A lone tryptophan, in a loop near the C-terminus, marks one end of the binding site on the target, a GrpB family protein from Actinomycetes. The rest of the site mixes hydrophobic patches with many charged side chains. All structures and binding effects described here are inferred by computation, not observed.

Target sequence: MTIAEPDERWAALGRQACVVLAPLFAEIEHVGSTAVPGLPAKPVIDLMASLEDLDDVNDDALETLGYRMVRTDMPERLFYRREDYDSTAYHLHVVTAESWPTRNERLLRDHLLDHPADRDRYAALKRELMDAHGPGDAYTRGKTALIQELTDAARAERGLPSVPVWEE

Starting 83-residue minibinder: QDFDDDDEETEIIKRILLRLRRILFKLLFRVIERSKANGKGGNEENKRIQKIIQRLLAIINQLLYALDDDDDYDEDEIADIWN

The two are predicted to dock like this:
């Protein structure tokens, strides 16, 4: 999947998904690049939701809404996927309520919303990496240094210590 | 003699089901929002409408599952929450 130019519909799709899913979770928000207006992105609506205990997830309700669990190696996180019409995908990440206040995904989104220059830096890097490598692991790994820098800045603004954004 | 027709019909049916699901999600969203705005006994009708939409979604998802034998996911896309 390659990146697409910014699409104004992504914000509405994220909001609609959050409203529909909200009864199943303590918190839910649209995160990732499609949550940032003006940012080119893969057409993936990333949702992050919280539960006090991940064992309490309602898999039957999620399945009724078209979400299917996918096993991953990500610690203390459940992952569900739903495909939509015209190749848009929904990625639902379920994390603990304890972790919610300091989730890097939320902090980075807010930072990019508040700092258009950093958003444009990230957009330029994504285009460069996609042109050089196409979609895949090299694209994803090539973003880590900038994602770490911007997340560190977002955390510093809140008086939080830096933490790694990726495992490797 | 084959037999591309079966694949074409499956794809047409899948597109129809996905389009219906998108419409039903939008309707479900609107009914939920309307329930928040009303906050009254009219909410019993809205709750009934929500349940009907959820039943239709469940049927559509079962049909989509039966049509889709390809369960492979792009691992790189799953790992790339930052897109």
């Amino acid at each position: 999947m390659t990146i697409a130019e910014p699409d104004e519909r992504w914000a509405a799709l994220g909001r609609q998904a959050c409203v529909v899913l909200a009864p199943l979770f303590a918190e839910i928000e649209h995160v990732g690049s499609t949550a940032v207006p003006g940012l080119p992105a893969k057409p993936v609506i990333d949702l992050m939701a919280s539960l006090e205990d991940l064992d309490d997830v309602n898999d039957d309700a999620l399945e009724t809404l078209g979400y299917r669990m996918v096993r991953t190696d990500m610690p203390e996180r459940l992952f569900y996927r739903r495909e939509d019409y015209d190749s848009t995908a929904y990625h639902l990440h379920v994390v603990t309520a304890e972790s919610w206040p300091t989730r890097n995904e939320r902090l980075l989104r807010d930072h990019l919303l508040d700092h258009p220059a950093d958003r444009d830096r990230y957009a330029a890097l994504k285009r460069e990496l996609m042109d050089a490598h196409g979609p895949g692991d090299a694209y994803t790994r090539g973003k880590t240094a900038l994602i770490q820098e911007l997340t560190d800045a977002a955390r510093a603004e809140r008086g939080l210590p830096s933490v790694p954004v990726w495992e490797e | 003699q084959d037999f591309d027709d079966d694949d074409e019909e499956t794809e047409i049916i899948k597109r129809i089901l996905l389009r219906l699901r998108r419409i039903l999600f939008k309707l479900l969203f609107r009914v939920i929002e309307r329930s928040k705005a009303n906050g009254k006994g009219g909410n019993e009708e809205n709750k009934r409408i929500q349940k009907i939409i959820q039943r239709l979604l469940a049927i559509i998802n079962q049909l989509l599952y039966a049509l889709d034998d390809d369960d492979d996911y792009d691992e790189d896309e799953i790992a790339d929450i930052w897109n």

The binder, which carries all the mutations, starts as the working design. Its first helix lies against target Val19, Val20 and Tyr85, and its C-terminal loop reaches target Leu108 and Ile147.

## Candidate 1

Relative to the working design, Phe29Met, Leu57Ile and Ala79Met make a much poorer predicted binder. No reliable pose emerges. Only Phe29 had substantial contacts, with target Arg15, Gln16 and Val19, so exchanging its rigid ring for a flexible chain is a plausible cause.

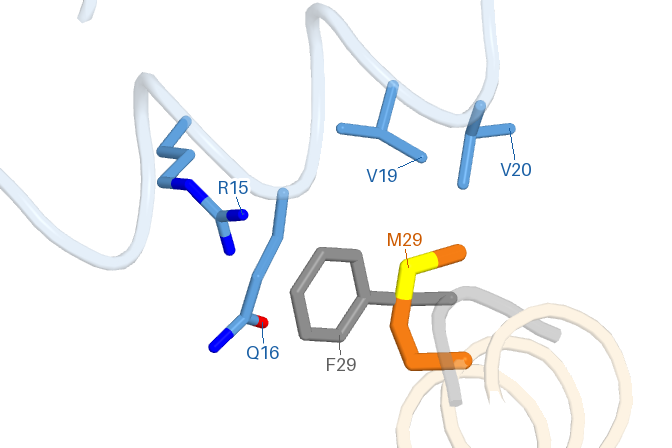
Phe29Met overlaid on the earlier pose near target Arg15, Gln16 and Val19, with the old side chain gray, the new orange and target residues blue. Here and below, any dashes link polar atoms that lie close in one sampled model; the text counts only contacts that most of the models share.

## Candidate 2

The Ile32Val, Glu77Ile, Asp80Ile, Ile81His variant is expected to bind less tightly. The shorter Val32 loses target Val20, and the uncharged Ile80 cannot keep the salt bridge to target Lys143. His81 moves from target Asp46, His93 and Glu105 to Thr140 and Trp166.

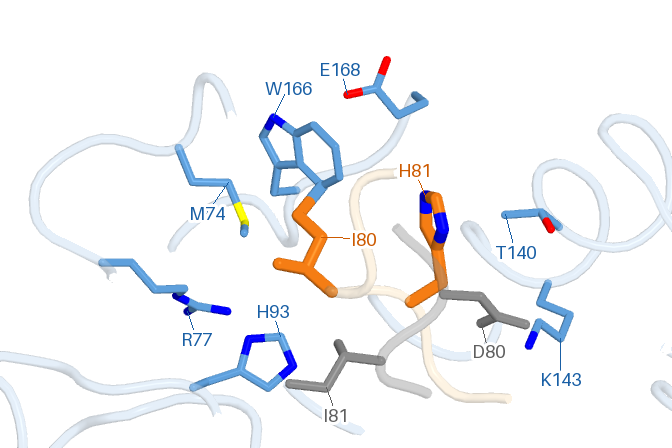
Ile81His and Asp80Ile with target His93, Thr140, Lys143 and Trp166.

## Candidate 3

Computed for Ile32Val, Glu33Pro, Asp76Tyr and Ile81Val: much weaker binding. Val81 keeps its partners, and Tyr76 replaces a like-charge approach to target Asp137 with packing. The damage more likely lies in the first helix, where Val32 again loses target Val20 and Pro33, a poor helix former, drops the salt bridge to target Arg15.

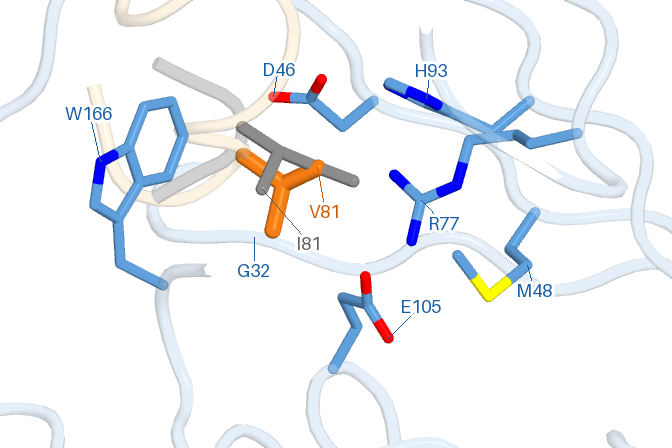
Ile81Val with target Asp46, His93 and Glu105.

## Candidate 4

Under Glu33Phe, Asn61Tyr and Tyr73His, predicted affinity falls sharply. The complex cannot be placed with confidence. Previously, Glu33 paired with target Arg15, Asn61 hydrogen-bonded to the backbone of target Thr64, and Tyr73 lay against target Val70. Bulky rings may suit neither polar position.

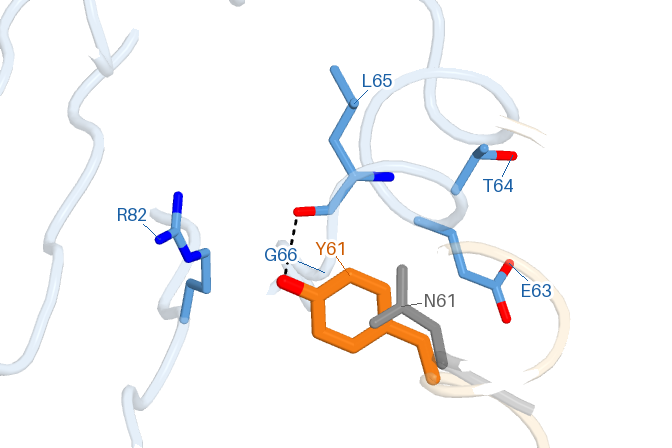
Asn61Tyr with target Glu63, Thr64 and Gly66.

## Candidate 5

Modelled binding under Arg22His, Leu57Asp, Ile81Ala and Asn83Phe is severely impaired. His22 reduces a salt bridge with target Asp84 to a hydrogen bond, and Ala81 only grazes the target. Phe83 abandons hydrogen bonds to target Asp46 and Lys126 and settles on Leu108 and Ile147, suggesting a rearranged binder tail.

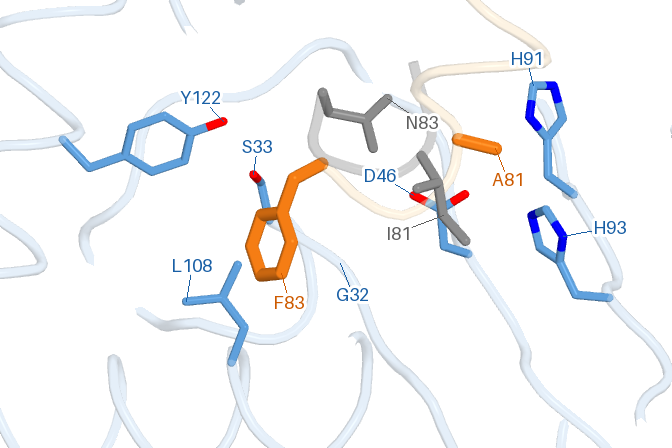
Asn83Phe and Ile81Ala with target Asp46, His93, Leu108 and Tyr122.

## Candidate 6

Leu18Val, Ala58Ser and Tyr65His give a poorer predicted binder. Val18 still meets target Tyr85 and His65 adds a hydrogen bond to target Arg68, so the local contacts do not explain the decline. Elsewhere, binder Glu33 loses its salt bridge.

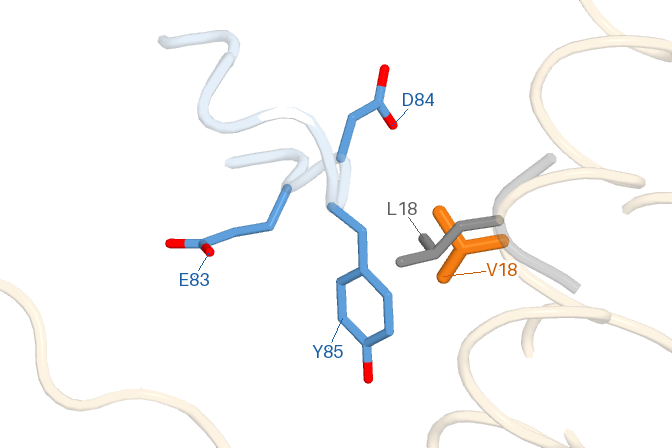
Leu18Val with target Glu83, Asp84 and Tyr85.

## Candidate 7

The Phe29Leu, Asn61Gln, Tyr65Trp variant is expected to bind far less tightly. It yields no dependable pose. Leu29 lacks the flat ring that covered target Gln16 and Val19, and Gln61 may be too long for the hydrogen bond to target Thr64. Trp65 also adds bulk where tyrosine met target Arg68.

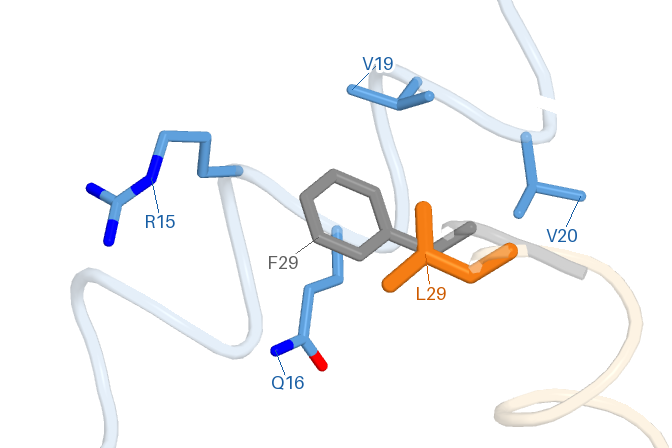
Phe29Leu with target Arg15, Gln16, Val19 and Val20.

## Candidate 8

Computed for Glu33Lys, Asp76Asn, Glu77Arg and Trp82Pro: much weaker binding. Trp82 packed against target Glu105, Leu108 and Ile147 and made backbone hydrogen bonds to Ser33 and Tyr122. Proline, small and lacking a backbone NH, keeps none of this. Lys33 also forfeits its pairing with target Arg15, and Arg77 brings positive charge near target Arg71.

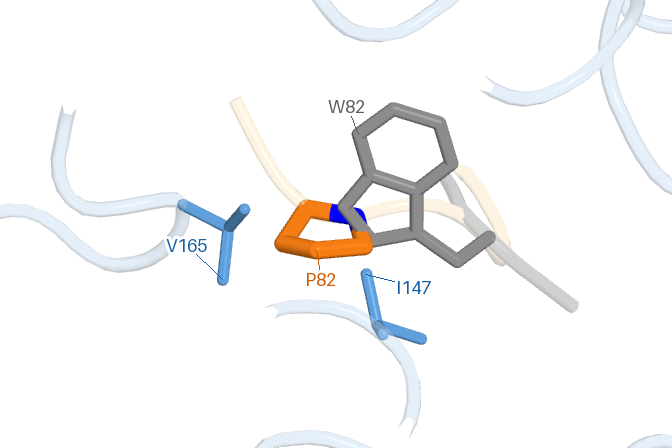
Trp82Pro near target Ile147 and Val165, with the old binder overlaid on the new pose.

## Candidate 9

Under Leu18Lys, Glu33Ala, Asn61Arg and Ala79Gly, predicted affinity drops steeply. No credible pose remains. The mutations put a charge where leucine met target Tyr85, remove the partner of target Arg15 and replace the compact amide beside target Thr64. Any of these could be responsible.

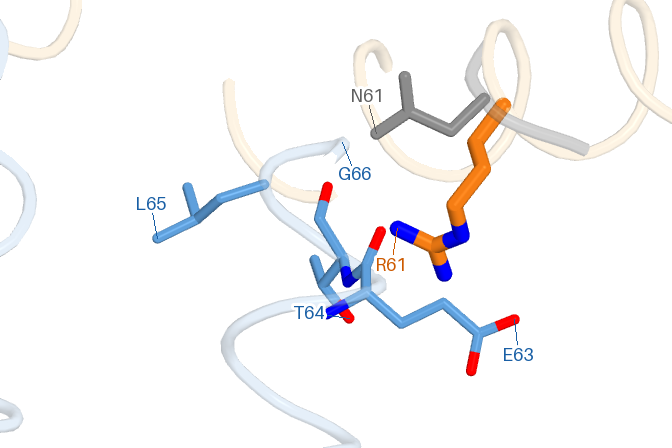
Asn61Arg overlaid on the earlier pose near target Glu63, Thr64 and Gly66.

## Candidate 10

Modelled binding under Arg15Gln, Ala79Glu and Trp82Tyr is improved. Tyr82 gives up target Glu105 and Tyr122 but keeps Leu108 and Ile147, reaches Trp166 and hydrogen-bonds to the Val165 backbone. Gln15 and Glu79 make only glancing contact, while binder Asp71 and Glu77 gain salt bridges to target Arg81. The credit cannot be apportioned, and all three mutations enter the working design.

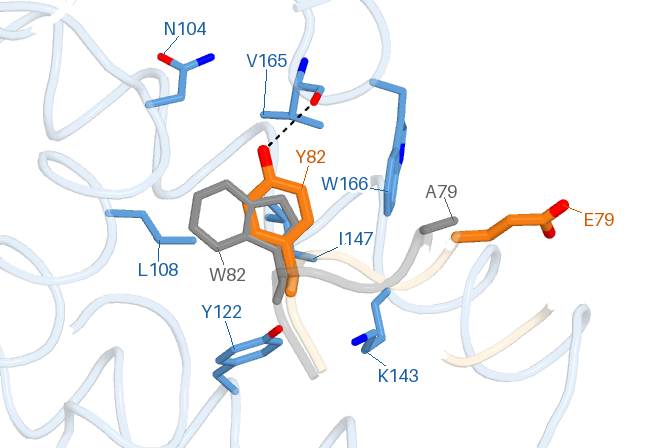
Trp82Tyr and Ala79Glu with target Leu108, Ile147, Val165 and Trp166.

## Candidate 11

Relative to the new working design, Gln15Asn, Leu18Asn, Arg19Ile and Asp71Glu make a poorer predicted binder. Asn18 loses target Asp84, and both Ile19 and binder Arg22 come away from target Tyr85, although Asn15 now touches it. Glu71 switches from target Arg81 to Arg68. Thinner coverage of the Tyr85 loop may explain the result.

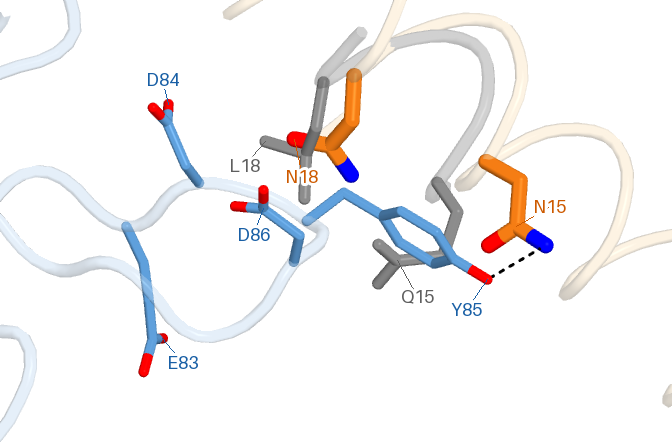
Leu18Asn and Gln15Asn with target Asp84, Tyr85 and Asp86.

## Candidate 12

The Leu18Glu, Leu28Phe, Glu33Gly variant is expected to bind far less tightly. Its placement is too uncertain to read contacts. Glu18 would bring negative charge beside target Asp84, Phe28 may crowd target Val20, and Gly33 may loosen the helix.

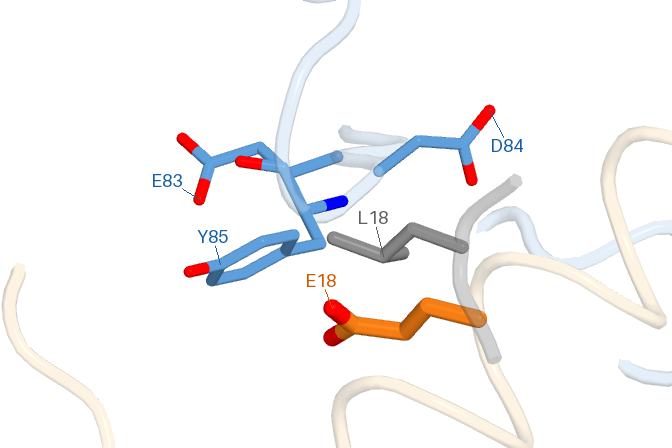
Leu18Glu with target Glu83, Asp84 and Tyr85.

## Candidate 13

Computed for Phe29Val, Glu33Asp and Asp80Lys: much weaker binding. Lys80 reverses the charge that paired with target Lys42 and Lys143 and turns toward Phe79 and His93. The smaller Val29 loses target Arg15. Asp33 forms a salt bridge with that arginine, but this apparently does not compensate.

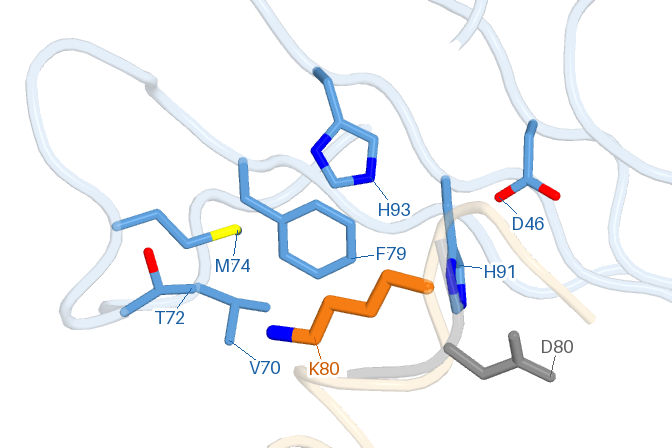
Asp80Lys near target Phe79 and His93, with the old binder overlaid on the new pose.

## Candidate 14

Under Asp76Glu, Ile78Leu, Ile81Arg and Tyr82Trp, predicted affinity holds about steady. Glu76 and Arg81 gain salt bridges to target Lys42 and Glu168, respectively, though Arg81 also nears target Arg77. Trp82 retains target Leu108 and Ile147, suggesting that either aromatic ring can serve. The working design stays unchanged.

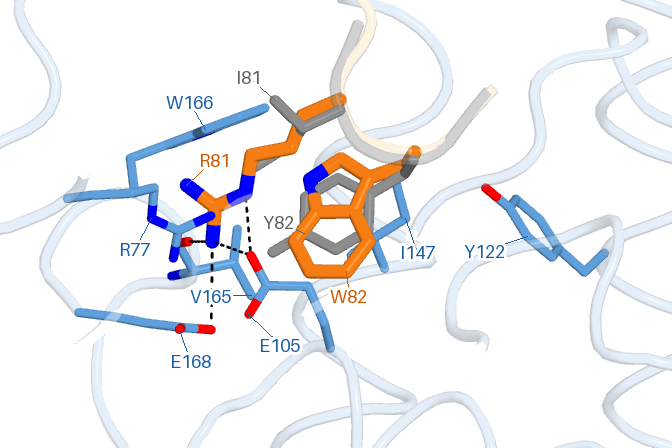
Tyr82Trp and Ile81Arg with target Arg77, Glu105, Ile147 and Glu168.

## Candidate 15

Modelled binding under Arg21Gln, Asp68Thr, Glu75Lys and Ile81Pro is improved. Gln21 replaces a like-charge encounter with target Arg82 by a hydrogen bond, and Lys75, at a formerly idle position, pairs with target Asp73. Pro81 shifts from target Trp166 to Glu105, while Thr68 makes no stable contact. Better charge matching is a likely, though unisolated, explanation. All four mutations are carried forward.

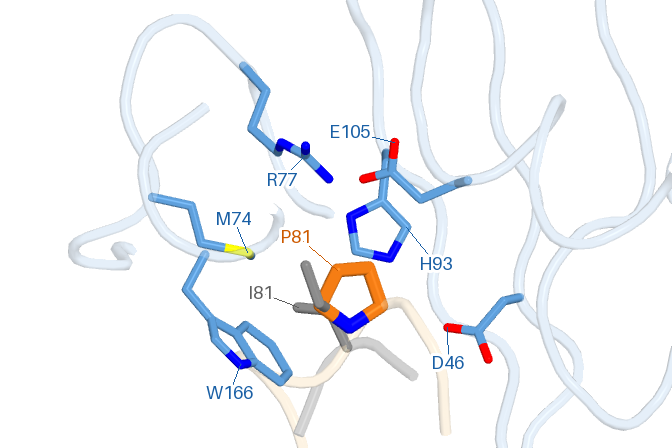
Ile81Pro with target Glu105 and Trp166.

## Candidate 16

Relative to the updated working design, Gln15Glu, Arg22Ile, Tyr65Gln and Asp70Tyr make a poorer predicted binder. Ile22 loses the salt bridge to target Asp84 and the hydrogen bond to the Tyr85 backbone, while Tyr70 loses the salt bridge to target Arg68. A new hydrogen bond from Glu15 to target Tyr85 seems too little to offset these losses.

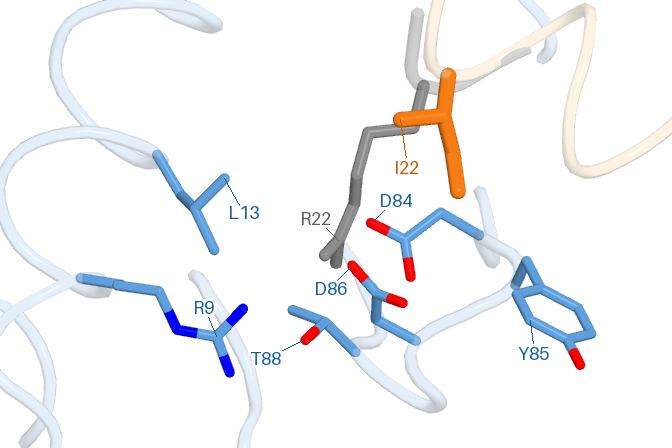
Arg22Ile with target Arg9, Asp84 and Tyr85.

## Candidate 17

The Leu20Ile, Tyr73Trp, Glu77Asp variant is expected to bind about as tightly as the working design. Position 20 stays off the interface. Trp73 adds packing on target Arg81, and Asp77 bonds to target Met1 and Lys42, yet these contacts bring no evident benefit. The mutations are not retained.

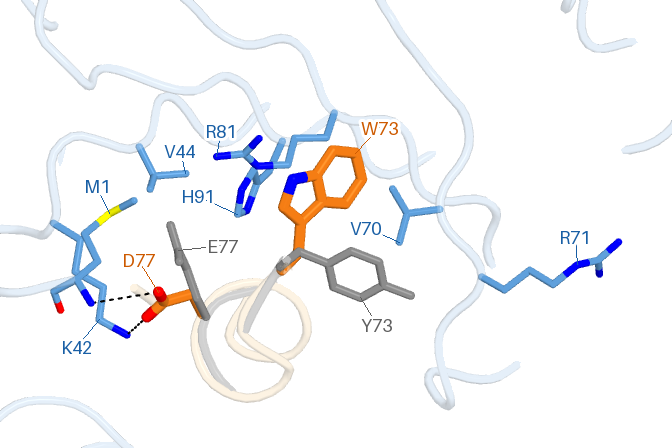
Glu77Asp and Tyr73Trp with target Met1, Lys42, Val70 and Arg81.

## Candidate 18

Computed for Tyr65Phe, Asp76Glu and Ile78Leu: essentially unaltered binding. Phe65 keeps target Arg68 and adds Glu63 and Gly66, while Leu78 preserves packing on target Phe79. Glu76 sheds both a hydrogen bond and a repulsion at target Asp137, which may cancel out. The working design stands.

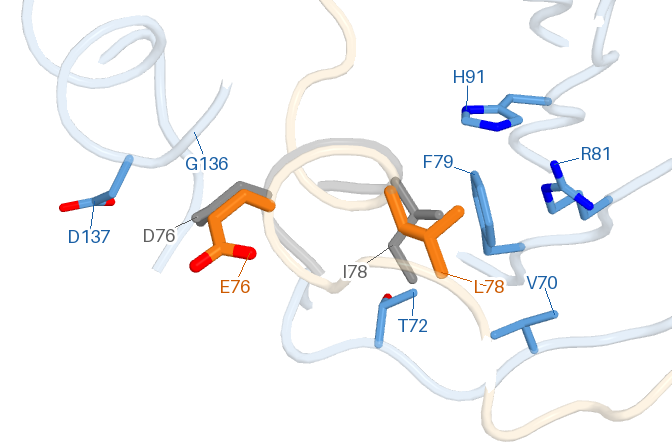
Asp76Glu and Ile78Leu with target Phe79, Gly136 and Asp137.

## What the predictions favor

The best design is candidate 15, which includes the mutations of candidate 10. It has a confidently modelled interface and is predicted to bind better than the starting design.

Final sequence: QDFDDDDEETEIIKQILLRLQRILFKLLFRVIERSKANGKGGNEENKRIQKIIQRLLAIINQLLYALTDDDDYDKDEIEDPYN

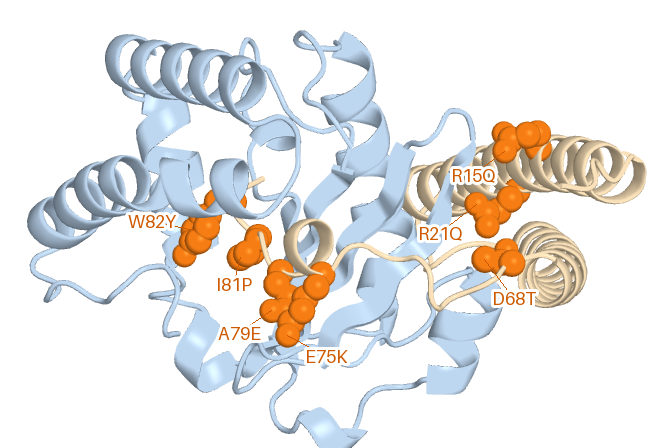
The final complex, with the target pale blue, the binder pale orange and side chains that differ from the start as orange spheres.

Because mutations always come in groups, the preferences at individual positions are inferences. Along the first helix, the predictions favor hydrophobic side chains: Phe25, Leu28, Phe29 and Ile32 over the target patch around Val19 and Val20, and Leu18 against target Tyr85. In the tail, they favor an aromatic residue at binder position 82 against target Leu108 and Ile147, with Asn83 supplying hydrogen bonds.

Around these anchors, they favor matched polar groups: binder Arg22 with target Asp84, Glu33 with Arg15, Asp70 with Arg68, Lys75 with Asp73, Asp80 with Lys143, and neutral Gln21 with Arg82. The compact binder Asn61 suits the target backbone at Thr64. Conservative changes at binder positions 73, 76, 77 and 78 appear tolerated.

The changes to avoid, on these predictions, are removing the ring at binder position 29 or 82, shortening Ile32, enlarging Asn61, making Leu18 polar, replacing Glu33, and removing the charge of Arg22 or Asp80.